# Nanobody variants against the flagellar brake protein YcgR

The target is YcgR from Thauera aminoaromatica: MAELSTPSPASPAPLDGGRGDELEKFTLRGARQILQLLQDLITHRGLITAHTGGGHSFMTAVLKVDEERGRVVLDPSPDPQANRRALAAPRLTCVTQLDGIRIQFPLVGLGEGQDKGRPALFAPLPAEMLRLQRREFYRLQVPLAHELSCLLKAEDLARKPVEVSARVIDIGAGGVAVVVPTGAAEFVIGGTLPACRLALPDGEPIELDLEVRNLNRQTQRNGTEQLRVGLRFAALPRAADTRIQRYIFKTERALNAKARGGL

The starting nanobody, numbered sequentially along its chain, is: QVQLVESGGGMVQPGGSLRLSCAASGFTFWEKAMSWVRRAPGKGPEWVSFISPLGGSADYADSVKGRFTISRDNAKNTLYLQMNSLKPEDTALYYCARDIDLYYTGKFDIWGQGTQVTVSS

Folding the sequences together gives this model.
């Protein structure tokens, strides 16, 4: 099976479903928009990684959009086992990249057949397509040496105000992930944390409102339990956005320079 | 410069085999469906076989089904035609052709120069 050569160095896994609310504003659901994006993939010949579950995937491409029948026509795999897995899967999660734009969409109801006498795979048009620029899905893993922190203005179990200093473990255009000791505060998915303070290395901390998007309990190597809190930036001021993007850019370039220099 | 170069033709006795190759350059090979087309003496072009861009779908003219096998190696930018059980009526100049459509035959925008296959006693 051919490996994708156009997207990132490893075949990208589908984006985590737990980020669904963050991705909604980048999700196309209009029939006309979906048809146009599929046609763009055909015209610009985007290779697609189709994930069938269980860590299995195969390479394919959209050969045609049959608008009259409301379906896409895909290139089968030359590997018969890949085709059997695809046909058995309850859905395919298709991932591709076009000119630095990540495209992801589900296909359900995959079938086999012939189009004008030629073997092909068929599926109904996807009900949605995700279209993201790199900055909209990229998360910088914050180097430990930077000791980035965010002061969270949260509540305890009794709904009384508490302040929690949380270490930032990743940061992107839309938010941060932080870690806090288990029990330090009560976090509710969808809850808003107003007037938090994000401490970047350059300049004064940024005051911003955060929304809790996900919560994951983690056990550290020393056995200590902590809570990973995914936080979305609410109403981020332009100046704050600029500082965050500058931090990400400078850090990424510095990490890349170390990687090349260590060669 | 887009270029298709065929090779592997020759003279063979009836019932013999040949493997044709087509080297592609100047374009992104795996983005295109490919075909073999042949021209017998005194006849017009005849479509022989088709292969989809990633190689998962192939099709053949009725006259060659079961005897010919089309394949492609996208890492080497090369198209192949394995021809078995050759008959005198397979004598023709064989062309590699780039399909203008992803999986339609008969509309080709780029052709090679051809390689001669002659099947005779």
């Amino acid at each position: 099976m051919a490996e994708l050569s156009t997207p990132s160095p490893a075949s990208p896994a589908p984006l985590d479903g737990g980020r669904g609310d963050e991705l909604e504003k980048f999700t196309l659901r209009g029939a006309r928009q979906i048809l146009q994006l599929l046609q763009d993939l055909i015209t610009h010949r985007g290779l697609i990684t189709a994930h069938t579950g269980g860590g299995h995937s195969f390479m394919t491409a959209v050969l045609k959009v049959d608008e009259e029948r409301g379906r896409v026509v895909l290139d089968p795999s030359p590997d018969p086992q890949a085709n059997r897995r695809a046909l058995a899967a309850p859905r395919l999660t298709c991932v591709t990249q076009l000119d630095g734009i990540r495209i992801q969409f589900p296909l359900v109801g995959l079938g086999e057949g012939q189009d004008k006498g030629r073997p092909a795979l068929f599926a109904p048009l996807p009900a949605e397509m995700l279209r993201l620029q790199r900055r909209e899905f990229y998360r910088l893993q914050v180097p430990l040496a930077h000791e980035l922190s965010c002061l969270l203005k949260a509540e305890d179990l009794a709904r009384k105000p508490v302040e929690v200093s949380a270490r930032v473990i990743d940061i992107g255009a839309g938010g941060v992930a932080v870690v806090v000791p288990t029990g330090a505060a009560e976090f509710v998915i969808g809850g808003t944390l107003p007037a938090c303070r994000l401490a970047l290395p350059d300049g004064e901390p940024i005051e911003l409102d955060l929304e809790v998007r996900n919560l994951n309990r983690q056990t550290q190597r020393n056995g200590t339990e902590q809570l990973r809190v995914g936080l979305r930036f609410a109403a981020l001021p332009r100046a704050a956005d600029t500082r965050i993007q500058r931090y990400i850019f400078k850090t990424e370039r510095a990490l890349n320079a170390k990687a090349r220099g260590g060669l | 410069q887009v270029q298709l170069v065929e090779s592997g033709g020759g003279m063979v006795q009836p019932g013999g085999s040949l493997r044709l190759s087509c080297a592609a350059s100047g374009f992104t090979f795996w983005e295109k469906a490919m075909s073999w087309v042949r021209r017998a003496p005194g006849k017009g072009p005849e479509w022989v076989s088709f292969i989809s861009p990633l190689g998962g779908s192939a099709d053949y003219a009725d006259s060659v089904k079961g005897r010919f096998t089309i394949s492609r190696d996208n890492a080497k930018n090369t198209l192949y035609l394995q021809m078995n059980s050759l008959k005198p009526e397979d004598t023709a100049l064989y062309y590699c052709a780039r399909d203008i459509d992803l999986y339609y035959t008969g509309k080709f925008d780029i052709w090679g120069q051809g390689t001669q296959v002659t099947v005779s006693s």

All structures and outcomes here come from computation, and none has been measured in the lab.

1. With Glu31 to Tyr and Lys32 to Asp in CDR1, how does the binder compare with the starting design? It is predicted to bind worse. Glu31 rests against target Arg45, while Lys32 has no steady partner. The variant cannot be placed reliably, so its contacts offer no explanation. The start remains the incumbent, the best design so far, on which each round builds.

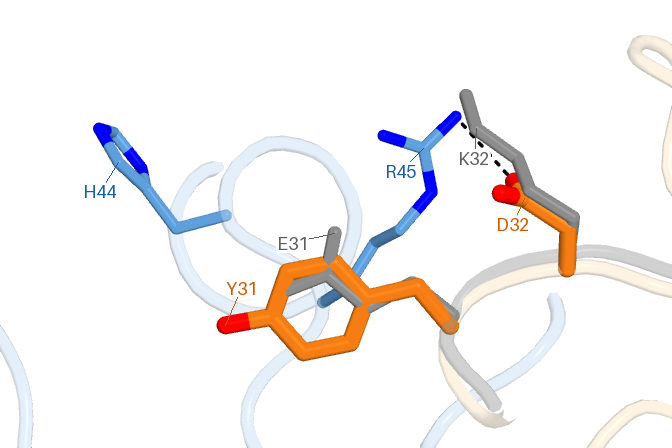
Glu31 to Tyr and Lys32 to Asp near target His44 and Arg45, with old side chains gray, new ones orange and target residues blue. In every panel, a dashed line is a polar contact in that particular model; only those that persist from model to model count as bonds in the text.

2. Is a variant with Lys32 to Thr and Leu102 to Val worth making for tighter binding? No, it is expected to bind worse. Leu102, in CDR3, lies against target Arg45 and Leu63. A shorter valine might not reach both, but the new pose is uncertain and either mutation could be responsible.

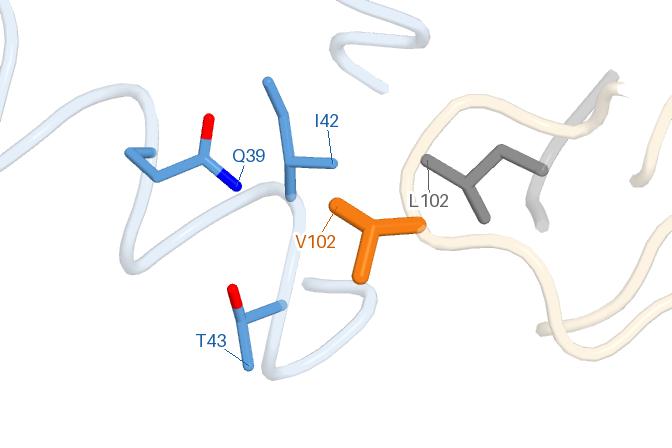
Leu102 to Val near target Gln39, Ile42 and Thr43, with the old binder overlaid on the new pose.

3. How do Gly56 to Phe and Ser57 to Phe affect the binder? It probably underperforms the incumbent. In CDR2, Gly56 grazes the target loop from Asp75 to Pro78, and Ser57 touches target Pro119 and hydrogen-bonds to its backbone. Two bulky rings may crowd this spot, though no dependable structure shows it.

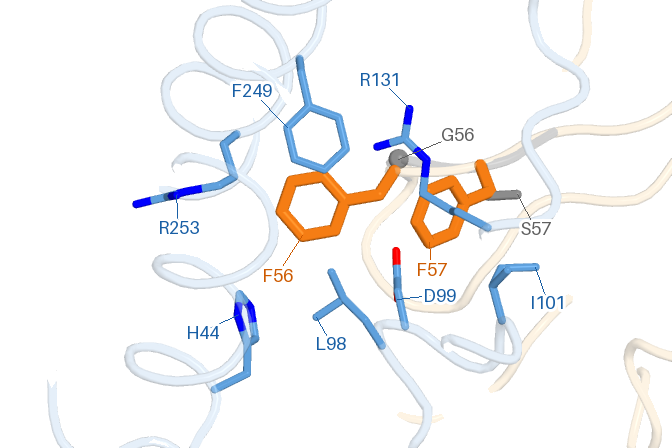
Gly56 to Phe and Ser57 to Phe near target His44, Leu98, Asp99 and Ile101, with the old binder overlaid on the new pose.

4. After Trp30 to Arg and Lys32 to Tyr, how does the binder compare with the incumbent? It is predicted to bind far better, and both CDR1 mutations are carried forward. Arg30 keeps the tryptophan's contact with target Leu47, while Tyr32 settles against target Arg45, where the lysine made no lasting contact. An aromatic ring plausibly suits that arginine better than another positive charge, but neither mutation is tested alone.

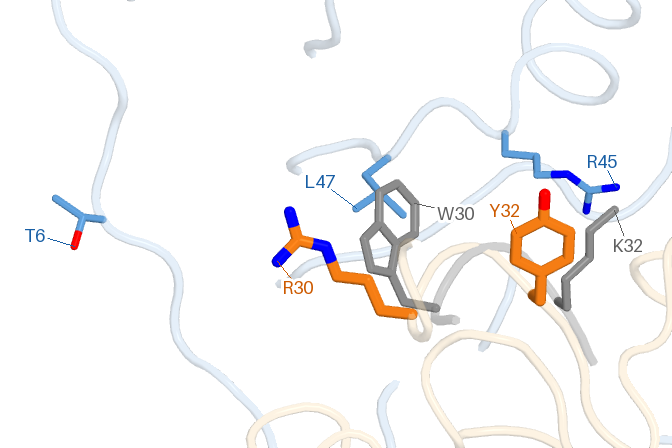
Trp30 to Arg and Lys32 to Tyr with target Thr6, Arg45 and Leu47.

5. Is Ser57 to Tyr with Tyr103 to Met worth synthesizing? No, its predicted binding is far worse. Tyr103, in CDR3, nestles among target Leu63, Val73, Asp115 and Arg118, hydrogen-bonding with the last. Methionine may fill that site poorly, and Tyr57 may lose the serine's bond to target Pro119, but the modelled pose is too doubtful to tell.

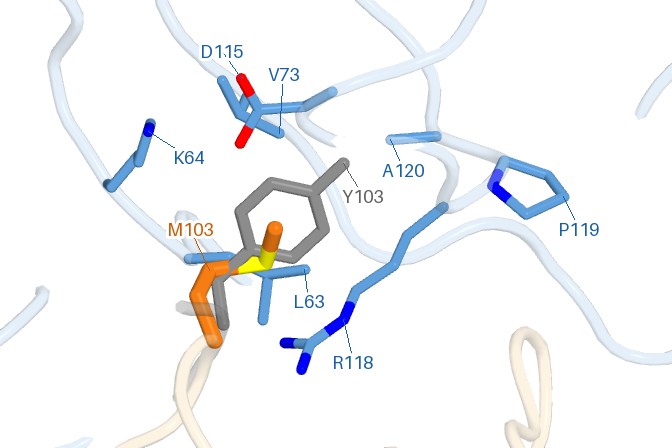
Tyr103 to Met among target Leu63, Val73, Asp115 and Arg118.

6. What do Gly56 to Phe and Asp59 to Gln do to the binder? It probably falls far short of the incumbent. Here Gly56's backbone hydrogen-bonds to target Asp75, and Asp59, also in CDR2, forms a salt bridge with target Arg118. Neutral glutamine cannot keep that charge pairing, which may contribute, although the variant's placement is unresolved.

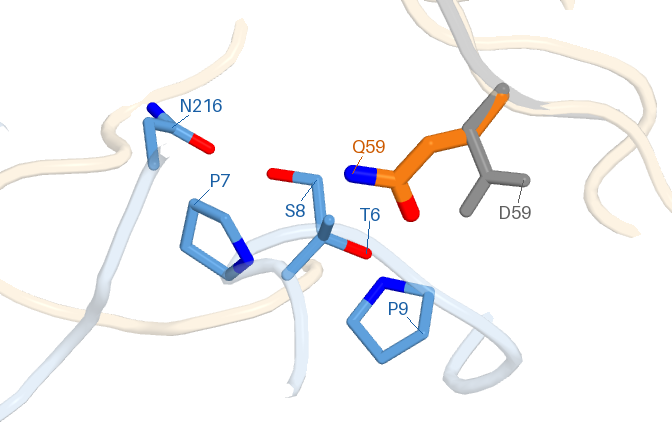
Asp59 to Gln near target Thr6, Pro7, Ser8, Pro9 and Asn216, with the old binder overlaid on the new pose.

7. Following Phe50 to Tyr and Tyr103 to Trp, how does binding compare? It is computed to be far better, making this the new incumbent. Tyr50, in CDR2, leans on target Arg118 as the phenylalanine did. Trp103 retains the tyrosine's four neighbors, adds target Lys64 and Ala120, and hydrogen-bonds to target Asp115. One hydrogen bond with Arg118 goes, as does Ser57's packing against target Pro119. The larger ring seems to fill the site more fully, though the gain belongs to the pair.

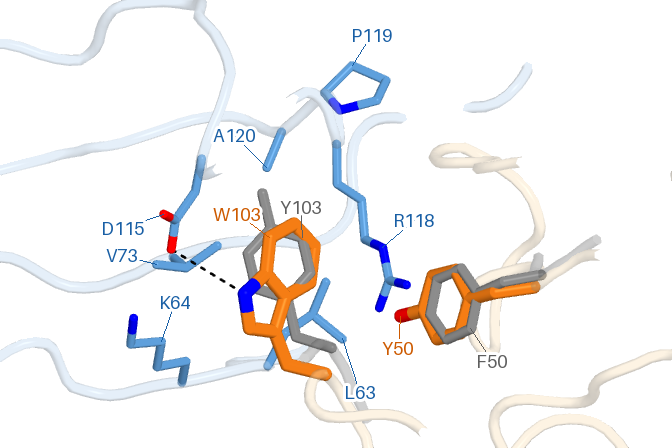
Phe50 to Tyr and Tyr103 to Trp with target Leu63, Lys64, Val73, Asp115, Arg118 and Ala120.

8. Is Thr105 to Trp worth making for a tighter binder? No, it is predicted to bind far worse. This CDR3 position trades its hydrogen bond to target Arg118 for packing. Ser57 gains contacts with target Pro76 and Pro119, but Leu102 and Tyr104 stop packing against target Ile42 and Lys64, respectively. A small polar group apparently serves better here than a ring that disturbs its neighbors.

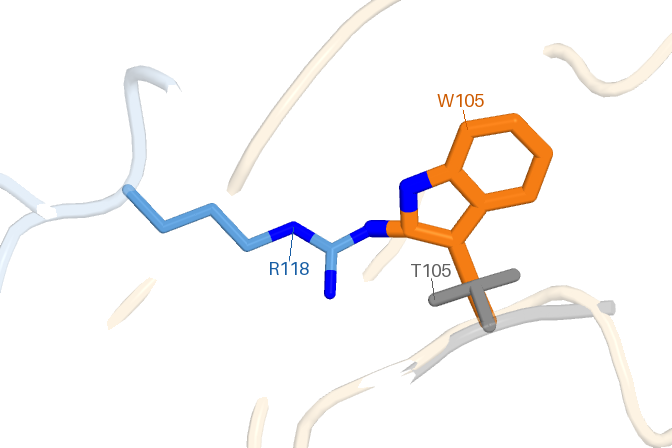
Thr105 to Trp beside target Arg118.

9. How does Gly56 to Asn affect the binder? It probably underperforms the incumbent by a wide margin. Glycine may allow the close approach or backbone shape needed to hydrogen-bond with target Asp75. That would also fit both Phe56 variants, but without a trustworthy pose it remains an inference.

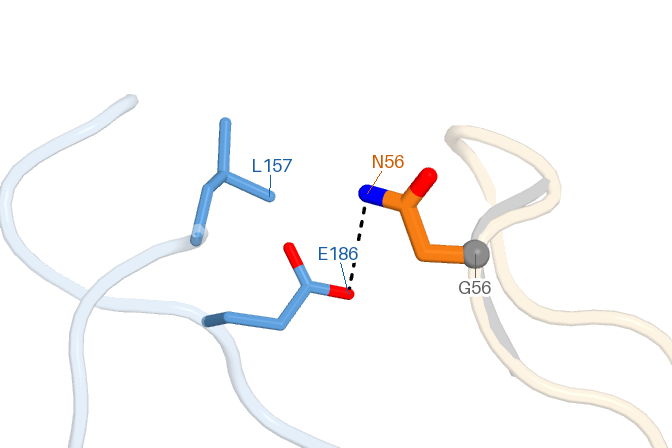
Gly56 to Asn near target Leu157 and Glu186, with the old binder overlaid on the new pose.

10. With Tyr50 to Ser and Tyr104 to Glu, how does the binder compare? Its modelled binding is far worse. Ser50 only brushes target Arg118, where the ring packed. In CDR3, Tyr104 touches and hydrogen-bonds to target Lys64, whereas Glu104 hardly meets target Lys64 or Lys116 despite its complementary charge. Contacts shift elsewhere too: Gly56 loses its bond to target Asp75, and a new salt bridge from Arg30 to target Glu3 evidently does not compensate.

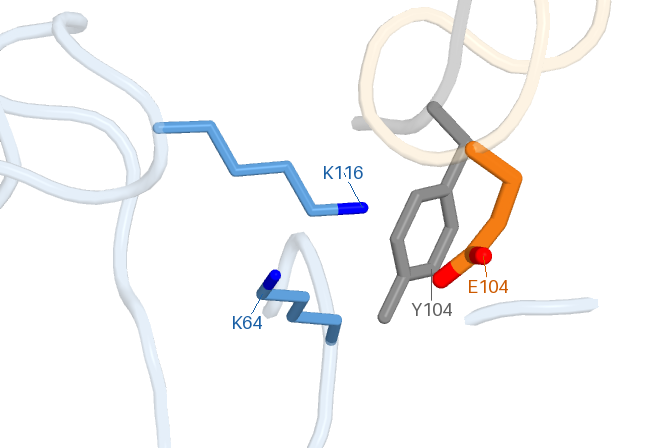
Tyr104 to Glu with target Lys64 and Lys116.

11. Is Ala58 to Lys with Tyr104 to Asp worth synthesizing? Likely yes: it is predicted to bind better and becomes the incumbent. Position 58, in CDR2, skims target Pro119 before and after, while Asp104 replaces the tyrosine's contacts with a salt bridge to target Lys64. That bridge, which Glu104 did not form alongside Ser50, is a plausible cause, though Lys58 may also contribute.

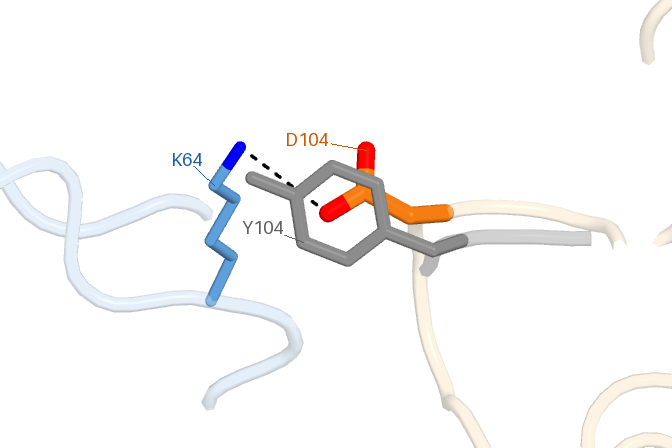
Tyr104 to Asp beside target Lys64.

12. What is the effect of Ser57 to Val and Asp104 to Trp? The variant probably trails the incumbent badly. Val57 touches target Pro76 instead of bonding to Pro119, and Trp104 gives up the bridge to target Lys64 to lie against Arg118. Among other shifts, Trp103 gains a backbone bond with target Leu63 but loses its bond to Asp115. Nonpolar packing seems a poor substitute for these polar links.

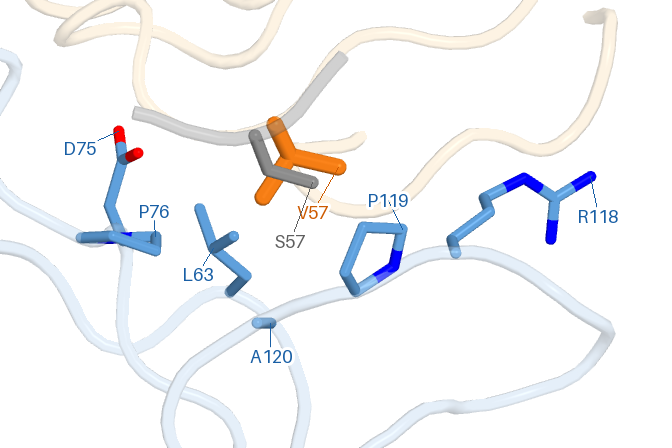
Ser57 to Val with target Asp75, Pro76, Arg118 and Pro119.

13. After Tyr50 to Glu and Asp104 to Val, how does the binder compare with the incumbent? It is expected to bind far worse. The mutations remove both the ring against target Arg118 and the charge paired with target Lys64. Either loss could matter, and no clear binding arrangement emerges to separate them.

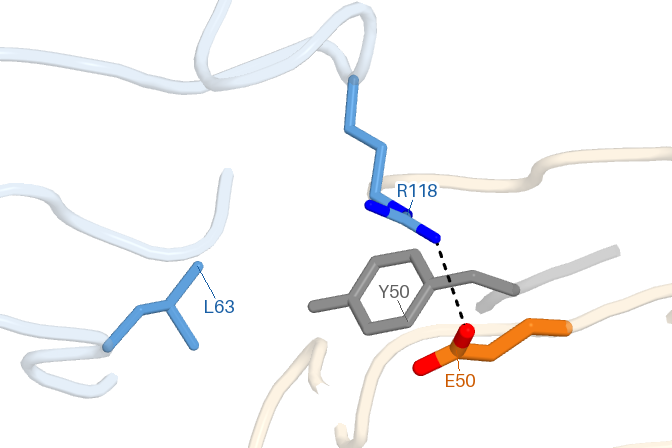
Tyr50 to Glu with target Leu63 and Arg118.

14. Is Pro53 to Ala with Thr105 to Trp worth making? No, predicted binding is far worse. Pro53, in CDR2, sits against target Leu63, and Thr105 hydrogen-bonds to target Arg118. The new pose is unreliable, and since Trp105 alone is already costly, this round says little about alanine.

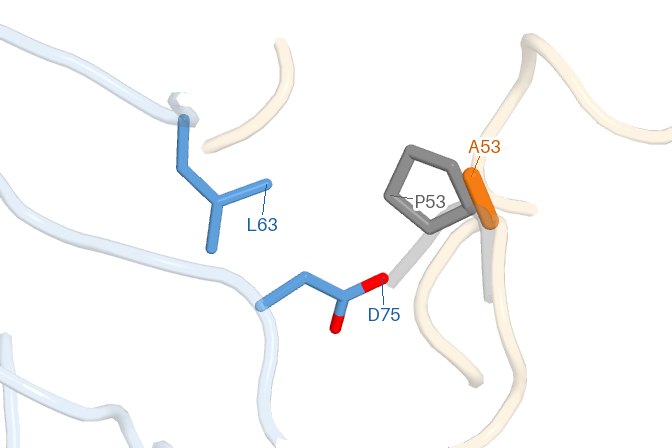
Pro53 to Ala with target Leu63 and Asp75.

The best design overall comes from round 11 and is predicted to bind far better than the start, with a confidently modelled interface. It carries Trp30 to Arg, Lys32 to Tyr, Phe50 to Tyr, Ala58 to Lys, Tyr103 to Trp and Tyr104 to Asp.

Its sequence is: QVQLVESGGGMVQPGGSLRLSCAASGFTFREYAMSWVRRAPGKGPEWVSYISPLGGSKDYADSVKGRFTISRDNAKNTLYLQMNSLKPEDTALYYCARDIDLWDTGKFDIWGQGTQVTVSS

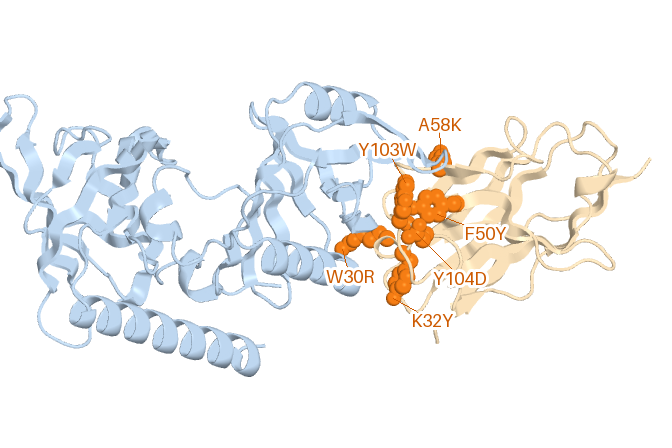
The whole final complex, with the target pale blue, the binder pale orange and side chains that differ from the start as orange spheres.

Against YcgR, the predictions favor a large aromatic at binder position 103, where tryptophan packs among target Leu63, Val73 and Ala120 and hydrogen-bonds to Asp115. They favor surrounding target Arg118 with a ring at binder position 50, an acid at 59 and a small hydroxyl side chain at 105. The preferred design also pairs Asp104 with target Lys64 and Tyr32 with target Arg45, while Arg30 and Leu54 cover target Leu47 and Leu102 meets target Leu63. In CDR2, it keeps Ser52 and Gly56 bonded to target Asp75, and Ser57 to target Pro119.

The clearest things to avoid, each tested alone, are asparagine at binder position 56 and tryptophan at 105. Paired mutations argue more tentatively against losing the rings at 50 and 103, or placing aromatic or nonpolar side chains at 57 and tryptophan or valine at 104.